# Reading a nanobody interface one side chain at a time

The target is a peptide deformylase-like protein from Bradyrhizobium diazoefficiens.

Target sequence: MVGACMTIRPLVRYPDRRLAIPARPVTAFDDELRELAADLLDTMRAAPGIGITAPHIGVPLRVVVLELDAKDGARTYVNPEITWASPEMIMHREGSVSMPGVNDEVQRHARVRISYWDLDGTMQTEDSEALRAVCHQHEIDQLDGMFWIQRLSRLKRERLVKKFEKMSRG

Starting nanobody, numbered sequentially along the chain: EVQLVESGGGVVQPGGSLRLSCAASGFIYDFAVMAWYRQAAGIERELIASITGGGRTYYVDSVKGRFTISRDNSENTMYLQMNSLRAEDTGLYYCARYEGLLQGEVYWGQGTLVTVSS

Backbone model:
């Protein structure tokens, strides 16, 4: 049941070590999973953001929710895996719900194919490009315990962390 | 440089309506999330509504059904239609824009004052 009552879960904040721990696969496609997906959606919208993973709310499971536009609506990706990535690369400015107030440019594959399971436990394949491809790569990194700033050069990462620390103290 | 300019604030009676606008200048991604925040006296700024580049909206319970957020990407402008205004809606309304695909740096406008009183 996507509830009449919204549930906003506390976000895990950088530098919490849970952001560095690989998430476990989902093995049961049950009401608890559906409830988790609904909580992720509510939490993402309130942040606000266009993507979130279960680790971002402290749940170490391989679940991603994306909501990029009204046409496609919100989509939940369970146990997603990149099965192909284009040789072409693009740069996009990224951030994270777990590190609000900072961003930087990250290099990603321009197109990806992913496999995933929907909430009913049915296997799906998705070819993605542009914004959606970037989101998939970002969120799957997070499921692998790779926080997005690890894709930055050392100098850019250090500058960005100092900026974030200043903002958090105020 | 990104600049956000709010307009449309003013004094209205309870039950009245206002339409706020937020004009953005500078380079704007069509994908950017935009939001309206409200600050009442003595209270921290609070999110009241947001809209994604693709048009997905979110509202806090206190404004749901009364306020409508929208955006015109071709004009780099966001709107907030506020209906059935109440005294508790009084406050400084800020436009916010998120400078990243997955959230990031937030740019703020200067705010536009809405006063609901008889």
């Amino acid at each position: 049941m996507v509830g009449a009552c919204m549930t906003i879960r506390p976000l895990v904040r950088y530098p919490d070590r849970r952001l560095a721990i690989p998430a476990r696969p989902v093995t049961a496609f049950d009401d608890e999973l559906r409830e988790l997906a609904a909580d992720l959606l509510d939490t993402m919208r309130a942040a606000p953001g266009i993507g979130i993973t279960a680790p971002h709310i402290g749940v170490p499971l391989r679940v991603v929710v994306l909501e990029l536009d009204a046409k496609d609506g919100a989509r939940t990706y369970v146990n997603p895996e990149i099965t192909w990535a284009s040789p072409e690369m693009i740069m996009h400015r990224e951030g994270s719900v777990s590190m609000p107030g900072v961003n930087d440019e990250v290099q990603r594959h321009a197109r990806v194919r992913i496999s995933y399971w929907d909430l009913d436990g049915t296997m799906q394949t998705e070819d993605s490009e542009a914004l959606r491809a970037v989101c998939h790569q970002h969120e799957i990194d997070q499921l692998d315990g790779m926080f997005w700033i690890q894709r930055l050069s050392r100098l850019k990462r250090e500058r960005l962390v100092k900026k974030f620390e200043k903002m958090s103290r105020g | 440089e990104v600049q956000l300019v709010e307009s449309g604030g003013g004094v209205v009676q309870p039950g009245g309506s206002l339409r706020l606008s937020c004009a953005a200048s500078g380079f704007i991604y069509d994908f950017a999330v935009m939001a309206w925040y409200r600050q009442a006296a003595g209270i921290e700024r609070e999110l009241i509504a947001s809209i994604t580049g693709g048009g997905r909206t979110y509202y806090v319970d206190s404004v749901k059904g009364r306020f409508t957020i929208s955006r015109d990407n071709s004009e780099n402008t966001m709107y907030l239609q506020m209906n059935s205004l109440r005294a508790e809606d009084t406050g400084l309304y800020y436009c916010a824009r998120y400078e990243g695909l997955l959230q990031g740096e937030v740019y703020w406008g200067q705010g536009t004052l809405v006063t609901v009183s008889s």

All structures and binding outcomes here are computed predictions, with no measurements behind them.

## 1. I28T

The binder's I28 sits in CDR1 and makes no lasting contact with the target. In the presence of I28T, predicted binding appears enhanced, and the mutation is carried forward. Threonine has no steady partner either, so the contacts do not explain the gain.

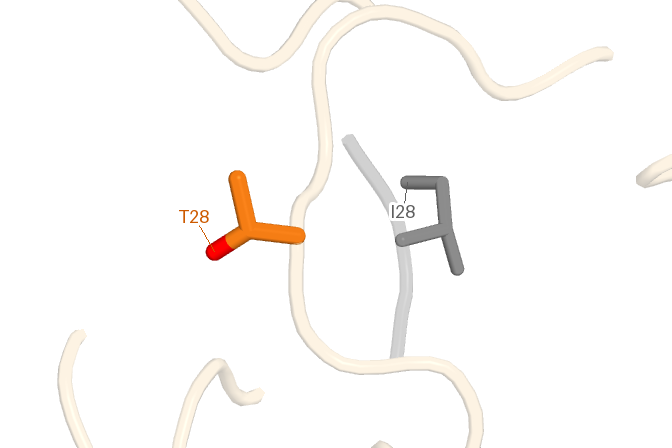
I28T, with the old binder overlaid on the new pose, the old side chain gray and the new one orange; target residues, blue elsewhere, are too distant to draw. Throughout, dashed lines are the polar contacts of just the one model drawn; the text follows the consensus of the predictions, so the two can differ.

## 2. V33L

Also in CDR1, V33 rests against the target's P48. Incorporating V33L is predicted to boost affinity greatly, so it joins I28T.

Leucine covers both P48 and G49 of the target. Meanwhile, binder S50 leaves P48 and binder R56 reaches target G73. The longer side chain probably fits this loop more snugly.

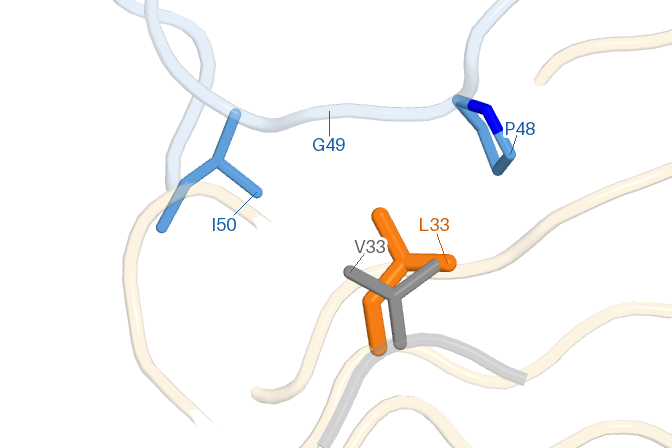
V33L beside target residues P48, G49 and I50.

## 3. L102W

L102, in CDR3, nestles among the target's I50, G51, C135 and H138 and shares a backbone hydrogen bond with its S96. When it comes to L102W, modelled binding gets much worse, and leucine stays.

Tryptophan spreads across target E94, G95 and S96 and hydrogen-bonds to E139 and the G51 backbone. However, it leaves I50, and binder Q103 loses its backbone bond to target G95. The bulky ring may win its contacts by displacing the surrounding loop.

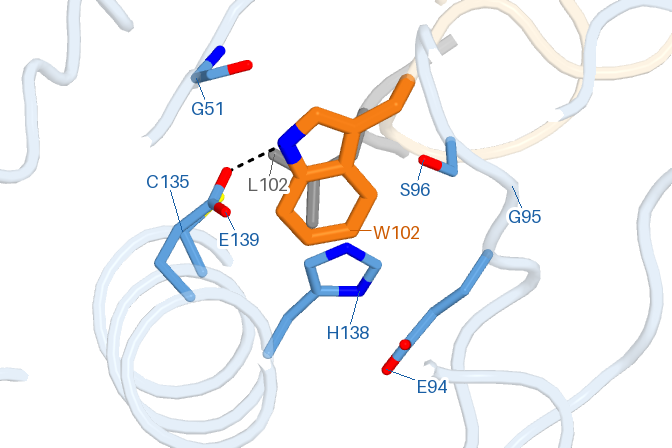
L102W among target residues including G51, E94, H138 and E139.

## 4. E99Q

E99 in CDR3 uses its backbone to hydrogen-bond with the target's N103. With E99Q, predicted binding appears sharply diminished, so glutamate is retained.

Glutamine leans on target R93, but the N103 bond disappears, as do binder L33's contact with target G49 and binder Q103's bond to target G95. A negative charge near R93 may help position CDR3.

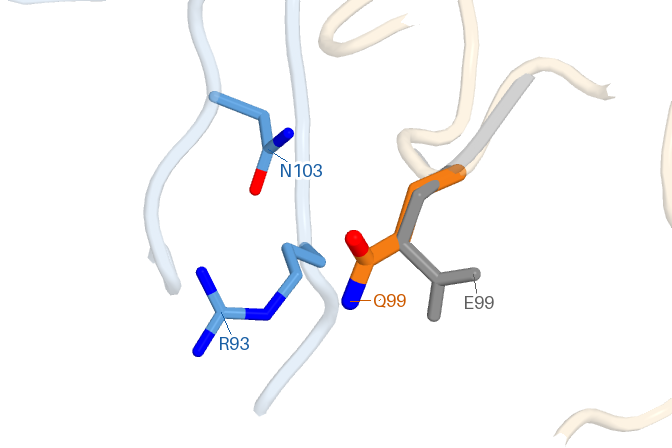
E99Q with target residues R93 and N103.

## 5. Q103Y

CDR3's Q103 hydrogen-bonds to the backbone of target A47 and P48, while its own backbone pairs with target G95. Incorporating Q103Y is expected to reduce affinity severely, and it is dropped.

The variant has no reliably predicted binding position. Glutamine's slim amide can both donate and accept hydrogen bonds, in an arrangement that a large aromatic ring is unlikely to reproduce.

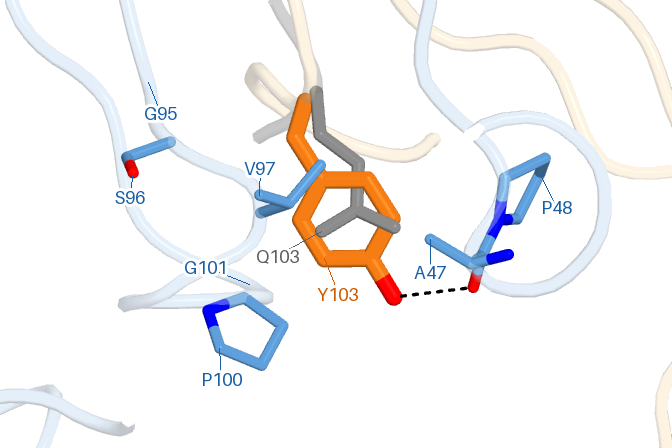
Q103Y near target residues including A47, P48 and G95.

## 6. L33W

Back in CDR1, L33 lies against the target's P48 and G49. As for L33W, computed binding gets far worse, so leucine remains.

No trustworthy arrangement of the complex emerges. Tryptophan is plausibly too large for the space beside this target loop.

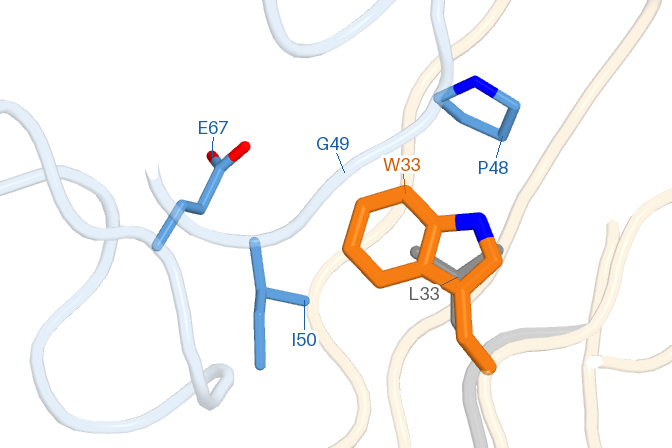
L33W overlaid on the earlier design's pose, with target P48, G49, I50 and E67.

## 7. L33I

This variant swaps the same leucine, on target P48 and G49, for its isomer. In the presence of L33I, predicted binding appears greatly diminished, and the best design so far is unchanged.

Isoleucine keeps both contacts and adds target I50, while binder S50 returns to P48 and binder R56 leaves target G73. The contacts alone do not explain the drop. Isoleucine and valine both branch next to the backbone, which suggests that leucine's more distant branch suits this spot.

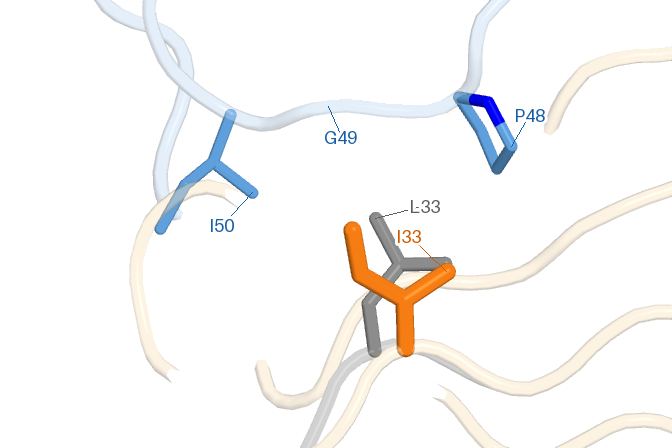
L33I against target P48, G49 and I50.

## 8. T52F

T52, in CDR2, touches the target's I50 and hydrogen-bonds to the backbone of its L68. Incorporating T52F is predicted to boost affinity, making I28T/V33L/T52F the best design so far.

Phenylalanine spans target I50, L68 and L131. Binder R56 gains hydrogen bonds to the target backbone at G49 and E67 while leaving A70 and G73, and binder G54 loses its bond to A70. Covering the hydrophobic patch, along with R56's new bonds, seems to outweigh the losses.

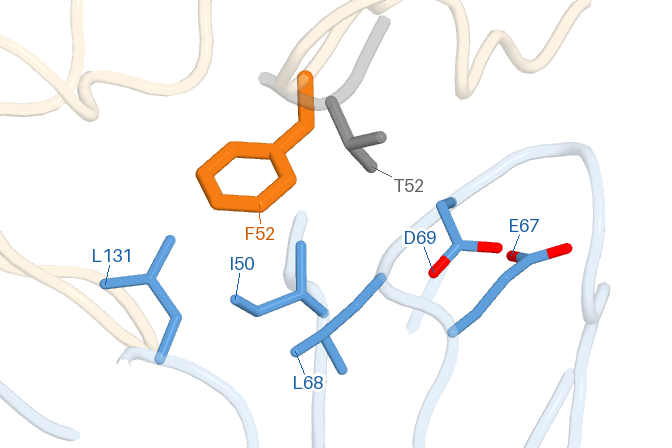
T52F with target residues including I50, L68 and L131.

## 9. L102K

Binder L102 still sits among target I50, G51, C135 and H138. When it comes to L102K, modelled binding gets much worse, and the mutation is discarded.

The nanobody cannot be placed with confidence. A likely reason is the cost of stripping water from lysine's charge to bury it where a nonpolar side chain sat.

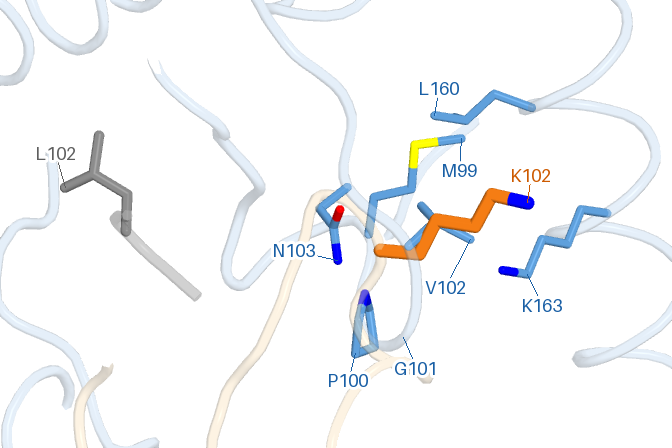
L102K overlaid on the earlier design's pose, with target residues including M99, P100, V102 and K163.

## 10. L101F

In CDR3, L101 contacts the target's I50, L131, V134 and C135, with backbone hydrogen bonds to its R93 and G95. With L101F, predicted binding appears strongly diminished, so L101 is kept.

Phenylalanine touches only target H92 and L131. The backbone bonds are gone, and binder F31 loses its contact with L131. The rigid ring probably cannot settle as deeply as leucine.

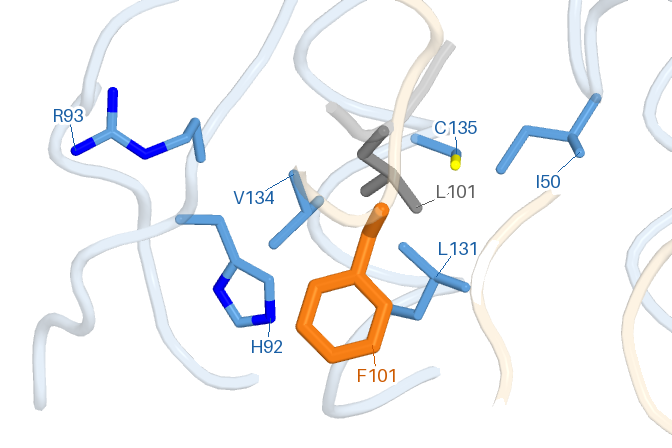
L101F beside target residues including H92, L131, V134 and C135.

## 11. Y58R

Y58 in CDR2 lies against the target's R45. Incorporating Y58R is expected to reduce affinity steeply, and tyrosine stays.

The prediction gives no dependable pose. An aromatic ring is a good partner for arginine, whereas a second arginine would probably repel it, especially with binder R56 already close by.

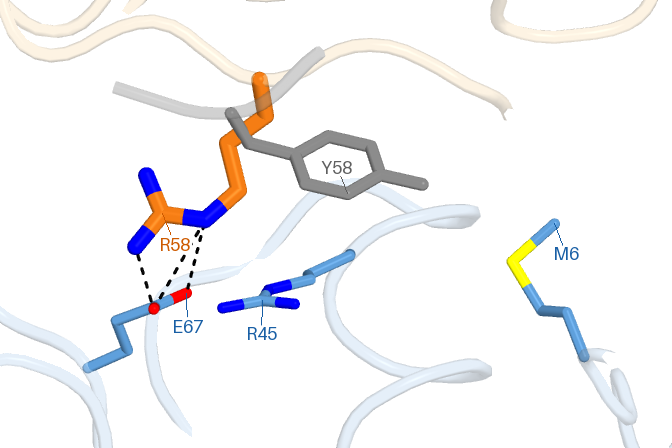
Y58R with target M6, R45 and E67.

## 12. R56K

Although near the target's positive R45, CDR2's R56 forms a salt bridge with target E67, runs along E67 to D69, and hydrogen-bonds to the G49 and E67 backbones. As for R56K, computed binding gets far worse, so arginine is retained.

No convincing complex is found. Lysine preserves the charge, so what matters is likely arginine's flat tip, which can donate several hydrogen bonds at once.

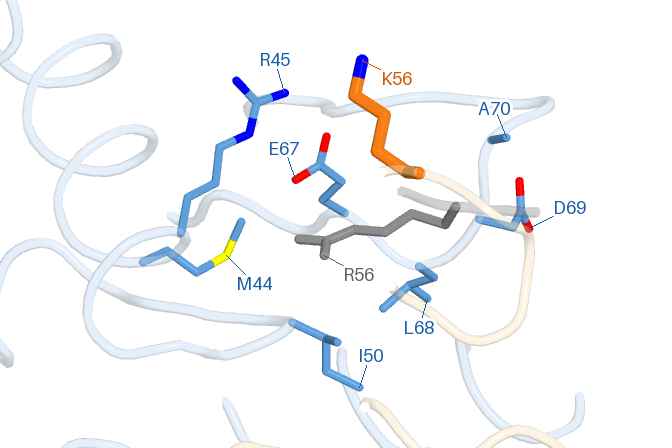
R56K near target residues including R45, E67, L68 and D69.

## 13. L102F

Here phenylalanine replaces the CDR3 leucine that touches target I50, G51, C135 and H138. In the presence of L102F, predicted binding appears essentially unaffected, and the best design so far keeps leucine.

The ring holds those contacts, reaches target E139 and gains a backbone bond to target S96. Elsewhere, binder Y29 bonds to target H92, while binder L101 loses C135. The pocket seems to accept a single nonpolar ring, with gains and losses roughly cancelling.

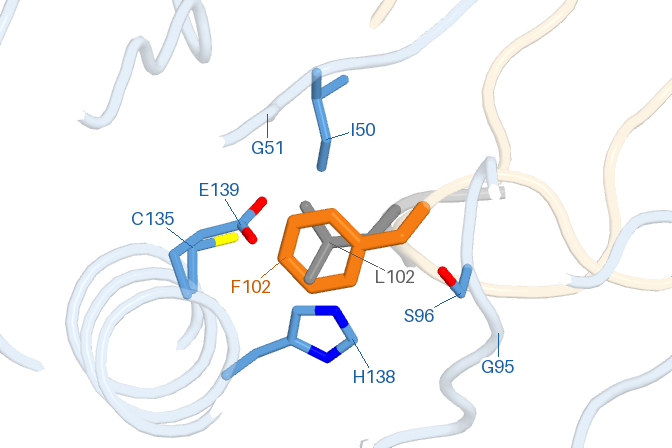
L102F among target residues including I50, C135, H138 and E139.

## 14. L102W

Tryptophan again replaces binder L102 beside target I50, G51, C135 and H138, now with F52 in the binder. Incorporating L102W is predicted to reduce affinity greatly, and it is not adopted.

As before, tryptophan bonds to target G51 and E139 but leaves I50. This time binder L101 loses its hold on target G95, V134 and C135. Since phenylalanine is tolerated, the larger double ring probably crowds its neighbours.

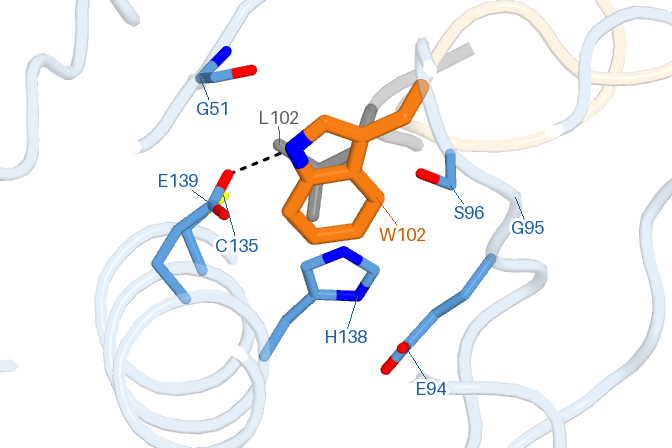
L102W with target residues including G51, G95, C135 and E139.

## 15. F52A

CDR2's F52 covers the target's I50, L68 and L131. When it comes to F52A, modelled binding gets much worse, so phenylalanine remains.

Alanine only grazes I50 and L68. With threonine also ranking below phenylalanine, this suggests that the patch rewards a side chain large enough to cover it.

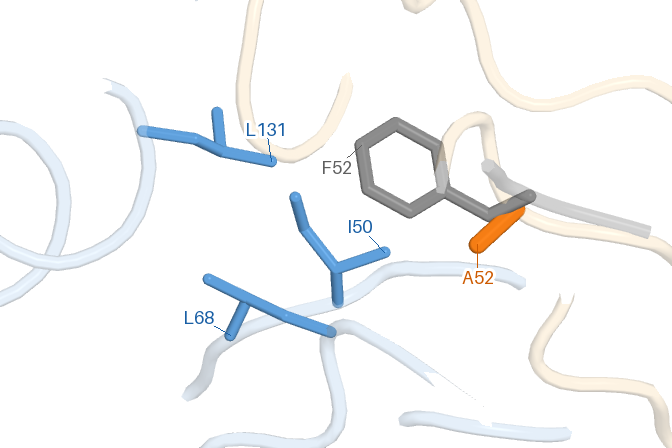
F52A facing target I50, L68 and L131.

## 16. L102S

This variant puts serine in place of binder L102, next to target I50, G51, C135 and H138. With L102S, predicted binding appears severely diminished, and leucine is kept.

Where the nanobody would sit is uncertain. Serine is presumably too small and polar to fill a pocket that takes leucine or phenylalanine.

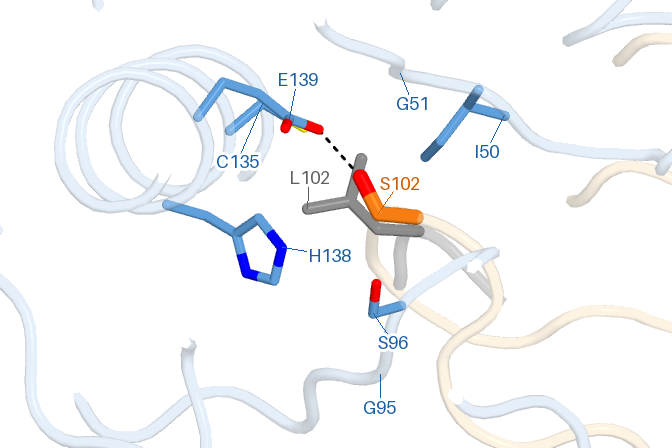
L102S with target residues including I50, G51, C135 and H138.

## What this target wants

The best design overall carries I28T/V33L/T52F. It ranks far above the start in predicted binding, and its interface is modelled with confidence.

Final sequence: EVQLVESGGGVVQPGGSLRLSCAASGFTYDFALMAWYRQAAGIERELIASIFGGGRTYYVDSVKGRFTISRDNSENTMYLQMNSLRAEDTGLYYCARYEGLLQGEVYWGQGTLVTVSS

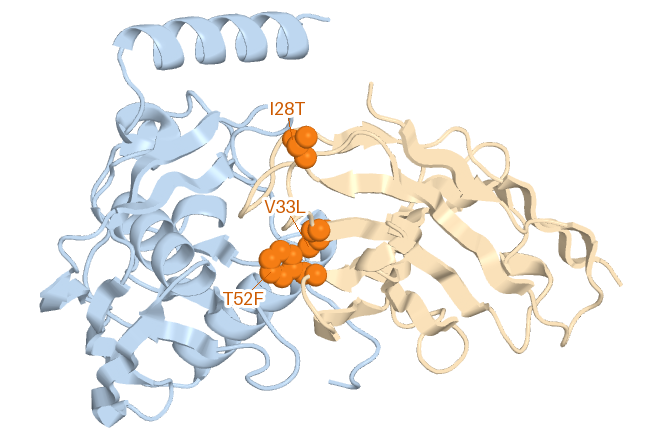
The whole final complex, with the target pale blue, the binder pale orange and the I28T/V33L/T52F side chains as orange spheres.

The predictions favor closely fitted hydrophobic side chains. The binder does best with leucine at 33 against target P48 and G49, phenylalanine at 52 over target I50, L68 and L131, and leucine at 101 against the target helix bearing L131, V134 and C135. Binder position 102 takes leucine or phenylalanine. Threonine is preferred over isoleucine at 28, for reasons the contacts do not reveal.

Around this core, they favor specific polar partners on the binder: R56 for target E67 and nearby backbone, Y58 against target R45, E99 in a salt bridge with target R93, and Q103 for the backbone of target A47 and P48.

They argue against tryptophan at binder positions 33 and 102, valine or isoleucine at 33, aromatic rings at 101 and 103, a small residue at 52, arginine at 58, and lysine or serine at 102. Even the conservative R56K and E99Q fare badly. In these models, matching shape and chemistry matters more than simply touching more of the target.